The binder covers a surface built from the target's β-strands, where leucines and valines form a hydrophobic patch, and from the adjoining helices and loops, which bring in charged side chains and exposed backbone. The target is a winged helix-turn-helix domain-containing protein from Betaproteobacteria. All structures and binding outcomes here are computed, and none comes from an experiment.

Target sequence: MEKEKAPQTRREALEQIRREHSGNSISTQCARLEAALDRLGSITTFEASRLLDIYHPPARALNLRKRGFQILTVRATVETEAGKRHRVGKYVLLARPQAVAT

Starting design, an 86-residue minibinder: QNYYYSLDPNTRGNPRIIGEMLVAMAERVAEAMGDKKEAVELYKVAYFMYKKAGREEEAERVVRKMRRIALSDPEIRFEDILREIQ

The predicted pose of the binder on its target:
């Protein structure tokens, strides 16, 4: 084992990413989404909006796709503590842009 | 159009390849990040991709991977997983 582990929970990792990339510009929101996908592999639209302050997660995912990220969008059903079911989008990073110059 | 399959041209519309990439990500999430619950969620998506591709043997292997995770984590019940993928 290394001396330090990655953040213990998804929530903690997402909150750290939000602090590391503060601001509301489109480029900053894209940076937060990219960091989350790199570190966690996936993120729901709910997590993106509530924990990363991303106002339009589908638009930011499209921005990343145009930059060459391979992102799968799926529908996920989540159950809240109150027992209600919600359908949300989930973004899964399948591949990063190819390292091809120019 | 259908953003669920927006991949590079060599992998777009190929659920087998998507399934393989999802399995690799699930294994990274489980082993390197210790997030067994998210790993199971990604395995479920891989399962559906393999079923869509007609790859029954690969789909069965994914079910066994989820079963192994459920056996290792009392908070994850395999019967719930089976109910969700039925």
């Amino acid at each position: 084992m290394e001396k330090e582990k990655a953040p213990q929970t998804r929530r903690e990792a997402l909150e750290q990413i939000r602090r590391e990339h503060s601001g509301n510009s489109i480029s900053t929101q894209c940076a937060r989404l990219e960091a989350a996908l790199d570190r966690l592999g996936s993120i729901t639209t709910f997590e993106a909006s509530r924990l990363l302050d991303i106002y339009h997660p589908p638009a930011r995912a499209l921005n990343l796709r145009k930059r060459g990220f391979q992102i799968l969008t799926v529908r996920a059903t989540v159950e809240t503590e109150a027992g209600k079911r919600h359908r949300v989008g989930k973004y899964v990073l399948l591949a990063r842009p190819q390292a091809v110059a120019t | 159009q259908n953003y669920y399959y927006s991949l590079d041209p060599n992998t777009r519309g190929n659920p087998r390849i998507i399934g393989e990439m999802l399995v690799a990500m699930a294994e990274r999430v489980a082993e390197a990040m210790g997030d067994k619950k998210e790993a199971v969620e990604l395995y479920k998506v891989a399962y559906f991709m393999y079923k869509k591709a007609g790859r029954e043997e690969e789909a069965e292997r994914v079910v066994r991977k989820m079963r192994r995770i459920a056996l290792s984590d009392p908070e994850i019940r395999f019967e719930d997983i089976l109910r969700e993928i039925q």

From the binder's second helix, Ile18, Met21 and Leu22 gather around target Leu94, while Met25 rests on target Gly41 and Arg28 hydrogen-bonds to the backbone of target Asp38. The following loop contributes Met33, and the third helix adds Glu38, Leu42 and Val45. Each variant is made from the best design so far, the incumbent, and judged against it.

With Y4F+L22E+M33Q, the binder is predicted to hold the target far less tightly. Its Leu22 normally sits among target Leu72, Val92 and Leu94, its Met33 lies on target Arg39 and Leu40, and its Tyr4 only grazes the surface. The variant has no reliable pose. A carboxylate in that hydrophobic patch is the likeliest problem, although the mutations are not separated.

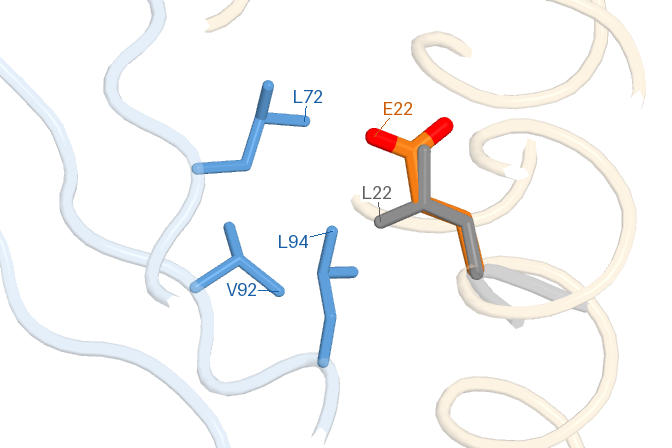
L22E beside target Leu72, Val92 and Leu94, overlaid on the earlier pose, with the old side chain gray, the new one orange and target residues blue. These views use one predicted model apiece and draw its polar contacts as dashes; the text follows the consensus of the predictions, so the two can differ.

Introducing Y3A+I18F+L42Y sharply decreases the computed affinity. Tyr3, in the binder's first helix, has no lasting contact to lose, but Ile18 and Leu42 lean on target Leu94 and Val92, respectively. Aromatic rings may be too bulky for these sites, though the model gives no trustworthy placement in which to check.

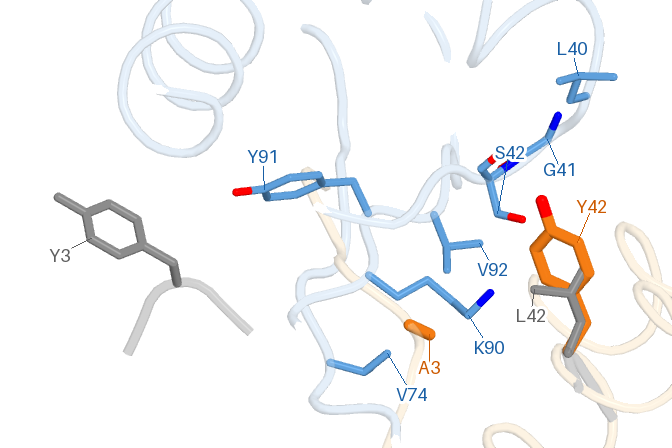
L42Y and Y3A on the earlier pose, with target residues including Gly41, Val74 and Val92.

Predicted binding after M33R+E38D is worse than the incumbent's. Binder Arg33 keeps the methionine's contact with target Leu40 but loses Arg39. Binder Asp38, like the glutamate, hydrogen-bonds to target Ser42 and pairs with Lys90, and it adds a salt bridge to Arg10 as the pose shifts. These contacts do not readily explain the decline.

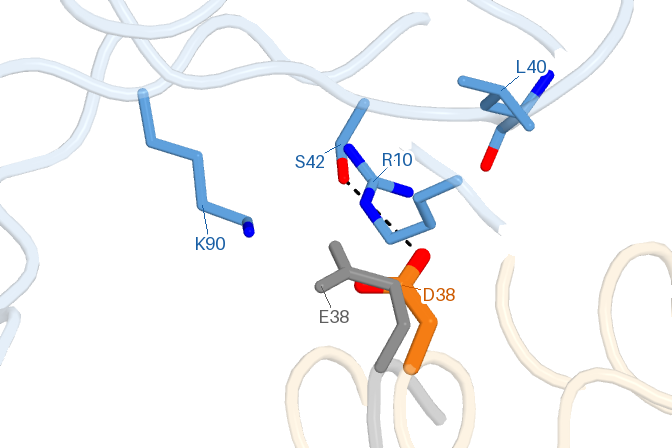
E38D with target Arg10, Leu40, Ser42 and Lys90.

Under I18G+M21E, the modelled affinity drops steeply. Both original side chains reach from the second helix to cover target Leu94, and without them the binder finds no convincing position. Glycine removes packing surface and tends to loosen a helix, while glutamate puts charge against a leucine, so either could be responsible.

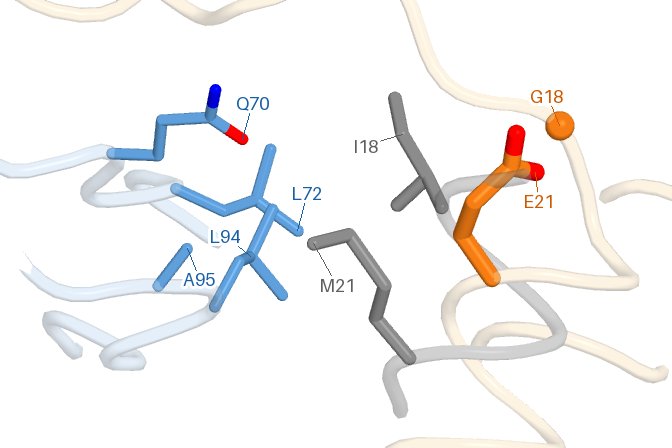
M21E and I18G near target Gln70, Leu72, Leu94 and Ala95.

Introducing S6V+R28K+L42E is expected to lower binding greatly. Binder Ser6 has no regular partner, whereas Arg28 bonds to the backbone of target Asp38 and Leu42 touches target Val92. No dependable complex emerges. Lysine may not reproduce the arginine's hydrogen bond, and glutamate seems a poor neighbour for a valine.

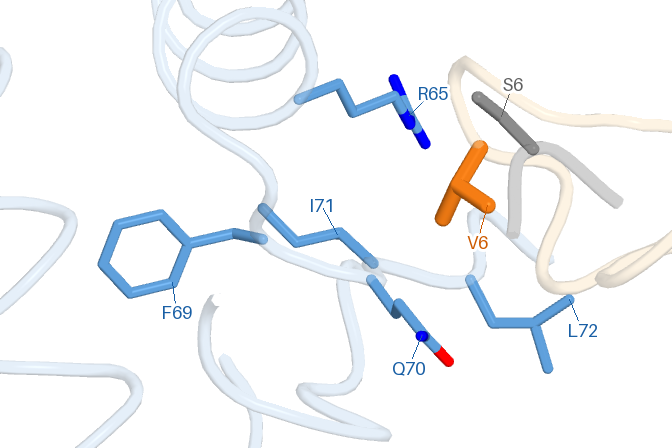
S6V on the earlier pose, near target Arg65, Gln70, Ile71 and Leu72.

With N2D+M33R+M49F, the binder is predicted to bind more tightly, and this variant becomes the incumbent. In the third helix, Phe49 reaches target Leu72, where Met49 had no persistent contact. Binder Arg33 stays on target Leu40 and hydrogen-bonds to the backbone of Gln8, and binder Met25 picks up target Leu93. Position 2 remains unengaged. Both the added hydrophobic cover and the new hydrogen bond are plausible contributors.

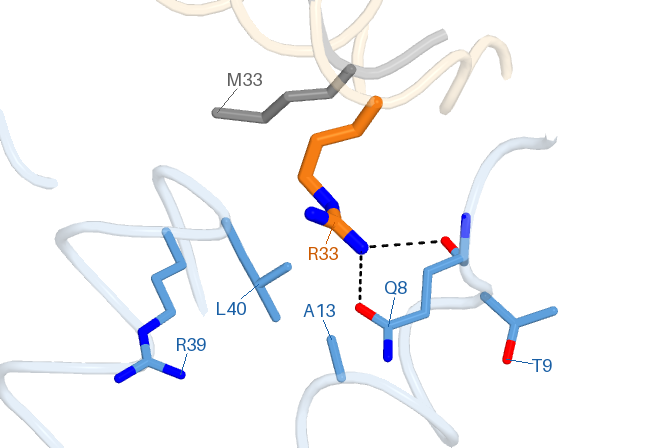
M33R among target Gln8, Thr9, Ala13, Arg39 and Leu40.

Introducing R33Q+L42Y+F49I greatly decreases the predicted affinity. It replaces the binder's new partners for target Gln8 and Leu72, and again puts tyrosine where leucine meets target Val92. The pose becomes uncertain. Tyr42 has now appeared in two large losses, which suggests a poor fit, but neither tests it alone.

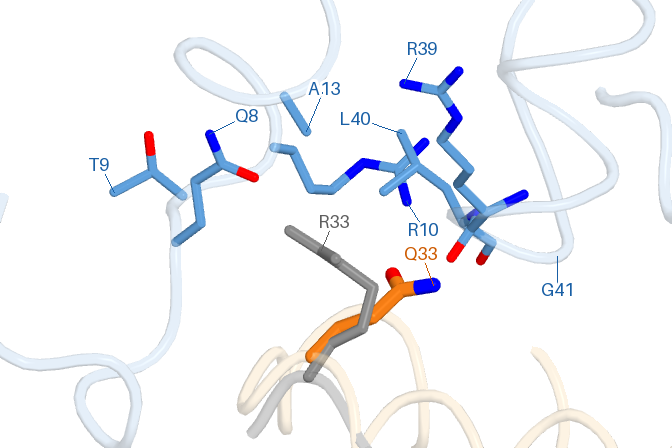
R33Q on the earlier pose, with target residues including Gln8, Arg10 and Leu40.

Computed binding after Q1S+L42K is far worse than the incumbent's. The binder's first residue makes no stable contact, so suspicion falls on position 42. There is no credible pose to inspect, but a lysine against target Val92 would probably have to shed water from its charged tip with little in return.

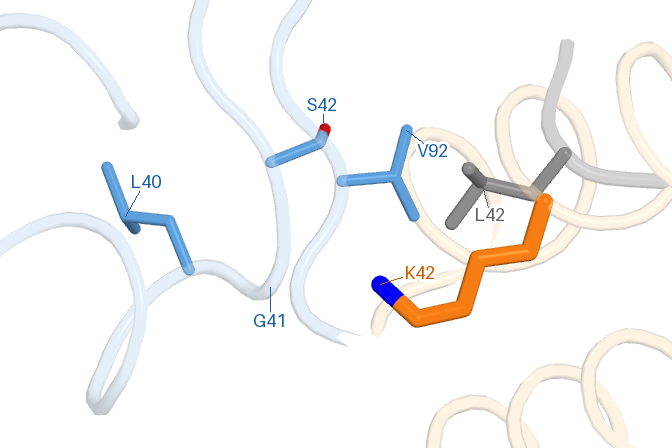
L42K with target Leu40, Gly41, Ser42 and Val92.

Under N14R+M25Q, the predicted affinity moves upward, and both mutations are carried forward. Binder position 14, in a loop, has no consistent contact before or after. Binder Met25 lay against target Gly41 and Leu93; in a shifted pose, Gln25 still covers Gly41 and hydrogen-bonds to the Leu93 backbone. Glutamine has roughly methionine's reach, and its amide may be useful because it satisfies an exposed main-chain group.

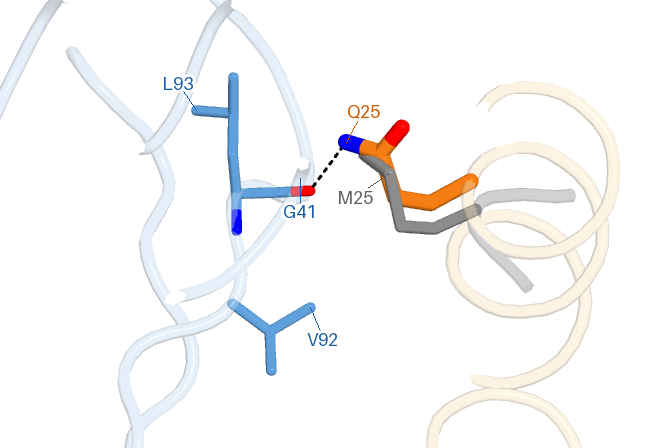
M25Q beside target Gly41, Val92 and Leu93.

Introducing M21S+R33E is expected to weaken binding severely. Serine is probably too short to replace binder Met21 on target Leu94, and a glutamate side chain cannot donate the hydrogen bond that binder Arg33 makes to the backbone of target Gln8. The variant has no well-defined placement, so both explanations are inferred from the old contacts.

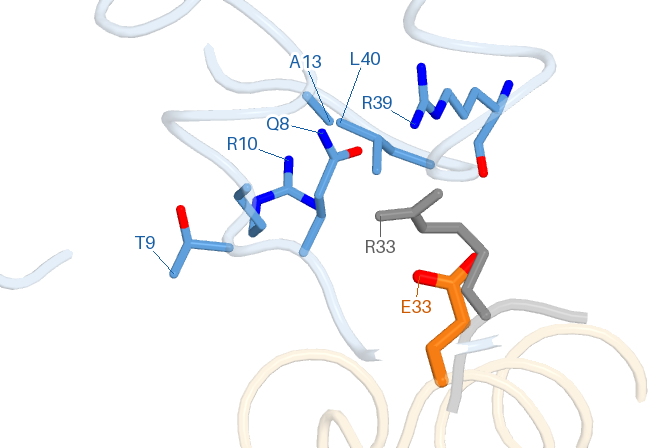
R33E near target Gln8, Arg10, Arg39 and Leu40.

With Y5F+E38D+D73S, the binder is modelled as binding more tightly, and the variant takes over as incumbent. Binder Asp38 exchanges the glutamate's partners, target Ser42 and Lys90, for a salt bridge to Arg10 and packing against Leu40. Binder Phe5 gives up the tyrosine's contact with target Leu72, and loop position 73 stays uninvolved.

The pose also shifts. Binder Gln25 moves from target Gly41 and Leu93 to Leu94, binder Val29 meets target Leu40, binder Arg33 adds a hydrogen bond to target Gln8, and binder Leu22 leaves target Leu72. E38D was earlier part of a losing variant, so its value may depend on the surrounding sequence, or the gain may come from its companions.

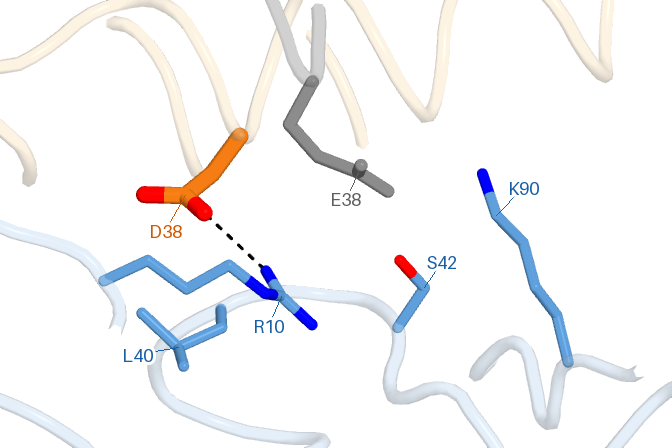
E38D shown against target Arg10, Leu40, Ser42 and Lys90.

Introducing I18W+V29D+F49E causes a large decrease in computed affinity. Binder Ile18 by now only brushes the target, but Val29 and Phe49 sit on target Leu40 and Leu72, respectively. Turning both into carboxylates would plausibly spoil that packing, and tryptophan adds considerable bulk. The model settles on no clear arrangement.

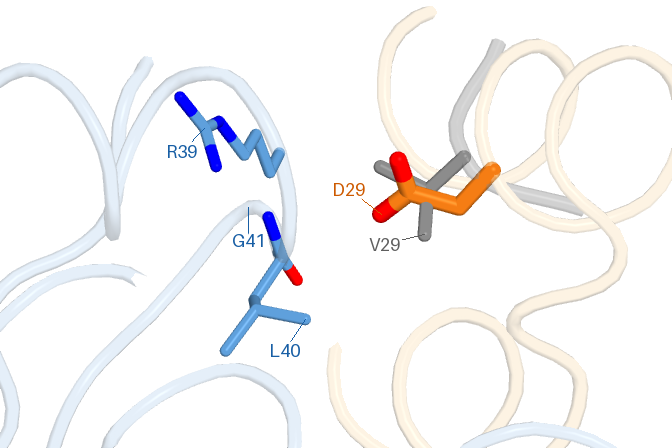
V29D on the earlier pose, beside target Arg39, Leu40 and Gly41.

Predicted binding after Y4T+V45I is about on par with that of the incumbent, which stays. Where binder Tyr4 skimmed target Thr73, Thr4 forms a main-chain hydrogen bond with target Arg75 and another hydrogen bond to Arg87. Nearby, binder Tyr3 and Phe5 settle on target Ala76 and Val74, and binder Ser6 pairs backbones with target Thr73. Binder Ile45 reaches target Val92, whereas Val45 had fallen out of contact. The interface grows without an evident benefit, and the contacts do not say why.

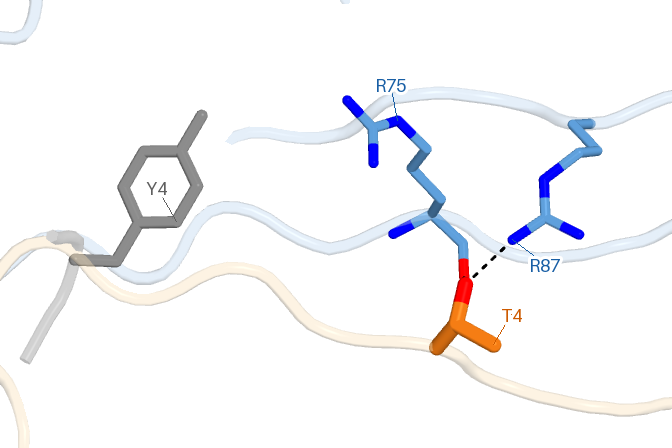
Y4T with target Arg75 and Arg87, the old binder overlaid on the new pose.

Under L7E+Q25Y, the modelled affinity falls a long way. The binder's loop residue Leu7 lies against target Gln70, and its Gln25 both touches target Leu94 and bonds to that residue's backbone. No secure pose remains. A rigid ring may not fit where flexible methionine and glutamine do, though the new charge at position 7 could also matter.

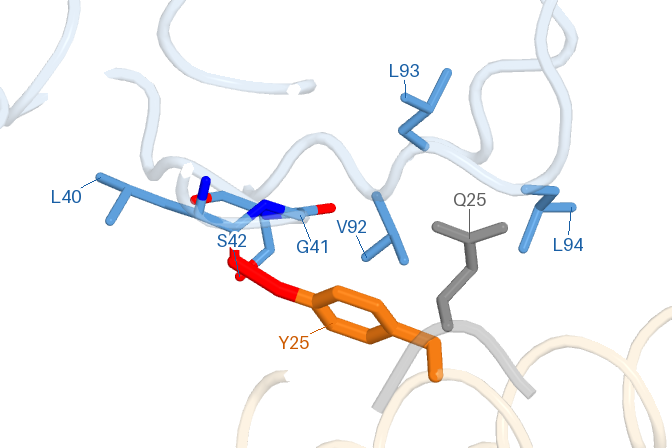
Q25Y with target residues including Gly41, Val92, Leu93 and Leu94.

Introducing M21R+L42K is predicted to lower binding drastically. In the incumbent, Met21 covers target Leu94 and Leu42 now rests on target Gly41. With both made cationic, the binder cannot be placed with any assurance. Every variant that alters either position has fared much worse, consistent with a need for nonpolar side chains of moderate size.

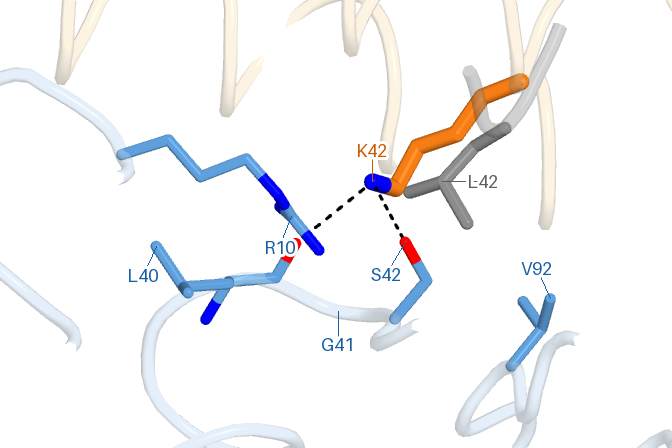
L42K among target Arg10, Leu40, Gly41, Ser42 and Val92.

With Y4V+R33S+D35W, the binder is expected to bind less tightly. Its loop residue Asp35 only skirted target Pro7 through Arg10, and Trp35 lies against that whole stretch as well as Ala13 and Leu40. Binder Ser33, however, loses the arginine's hydrogen bonds to target Gln8 and its contact with Leu40, merely grazing Arg39. Binder position 4 remains marginal. The tryptophan's packing may simply fail to repay the loss of the arginine.

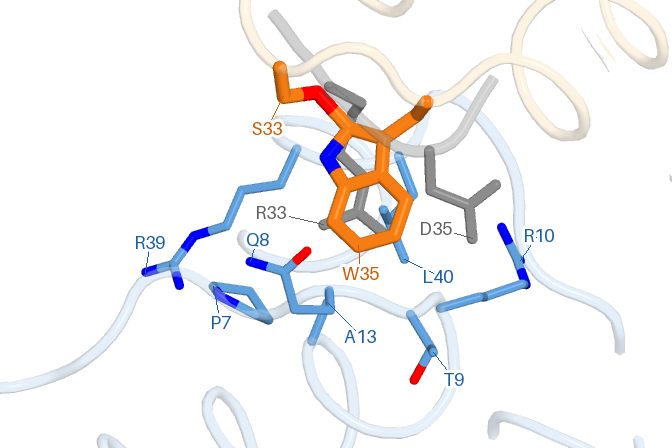
D35W and R33S with target Pro7 through Arg10, Ala13, Arg39 and Leu40.

The best design overall therefore carries N2D+Y5F+N14R+M25Q+M33R+E38D+M49F+D73S. It is predicted to bind far better than the starting design, and its interface is modelled with confidence.

Final sequence: QDYYFSLDPNTRGRPRIIGEMLVAQAERVAEARGDKKDAVELYKVAYFFYKKAGREEEAERVVRKMRRIALSSPEIRFEDILREIQ

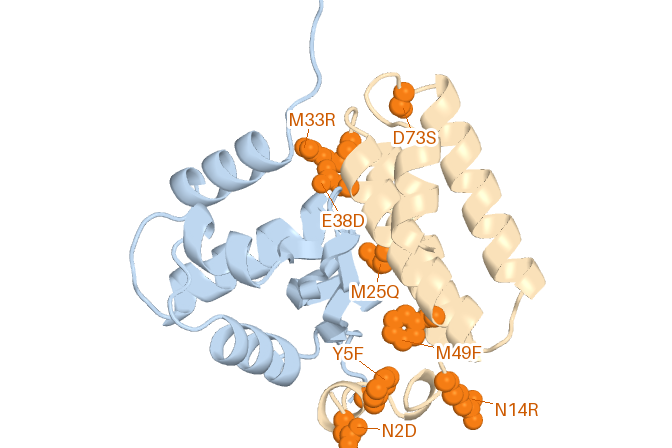
The whole final complex, with the target pale blue, the binder pale orange and side chains that differ from the start as orange spheres.

The predictions favor a binder with a nonpolar centre: Met21 and Leu22 on target Leu94, Val29 on target Leu40, Leu42 against target Gly41, and Phe49 on target Leu72. Around it they favor long polar side chains that can reach the target's backbone, namely Gln25 to target Leu94, Arg28 to target Asp38 and Arg33 to target Gln8. The binder's acidic Asp38 and Glu41 pair with target Arg10 and Lys90, respectively, and its Leu7 and Asp8 engage target Gln70.

Because the mutations came in groups, these preferences are inferences. On that footing, the predictions favor keeping charge away from binder positions 21, 22, 29, 42 and 49, avoiding aromatic rings at 18, 25 and 42, and retaining arginine at 33. Extra contacts at the rim do not by themselves promise better predicted binding, so the nonpolar centre and its neighbouring backbone hydrogen bonds come first.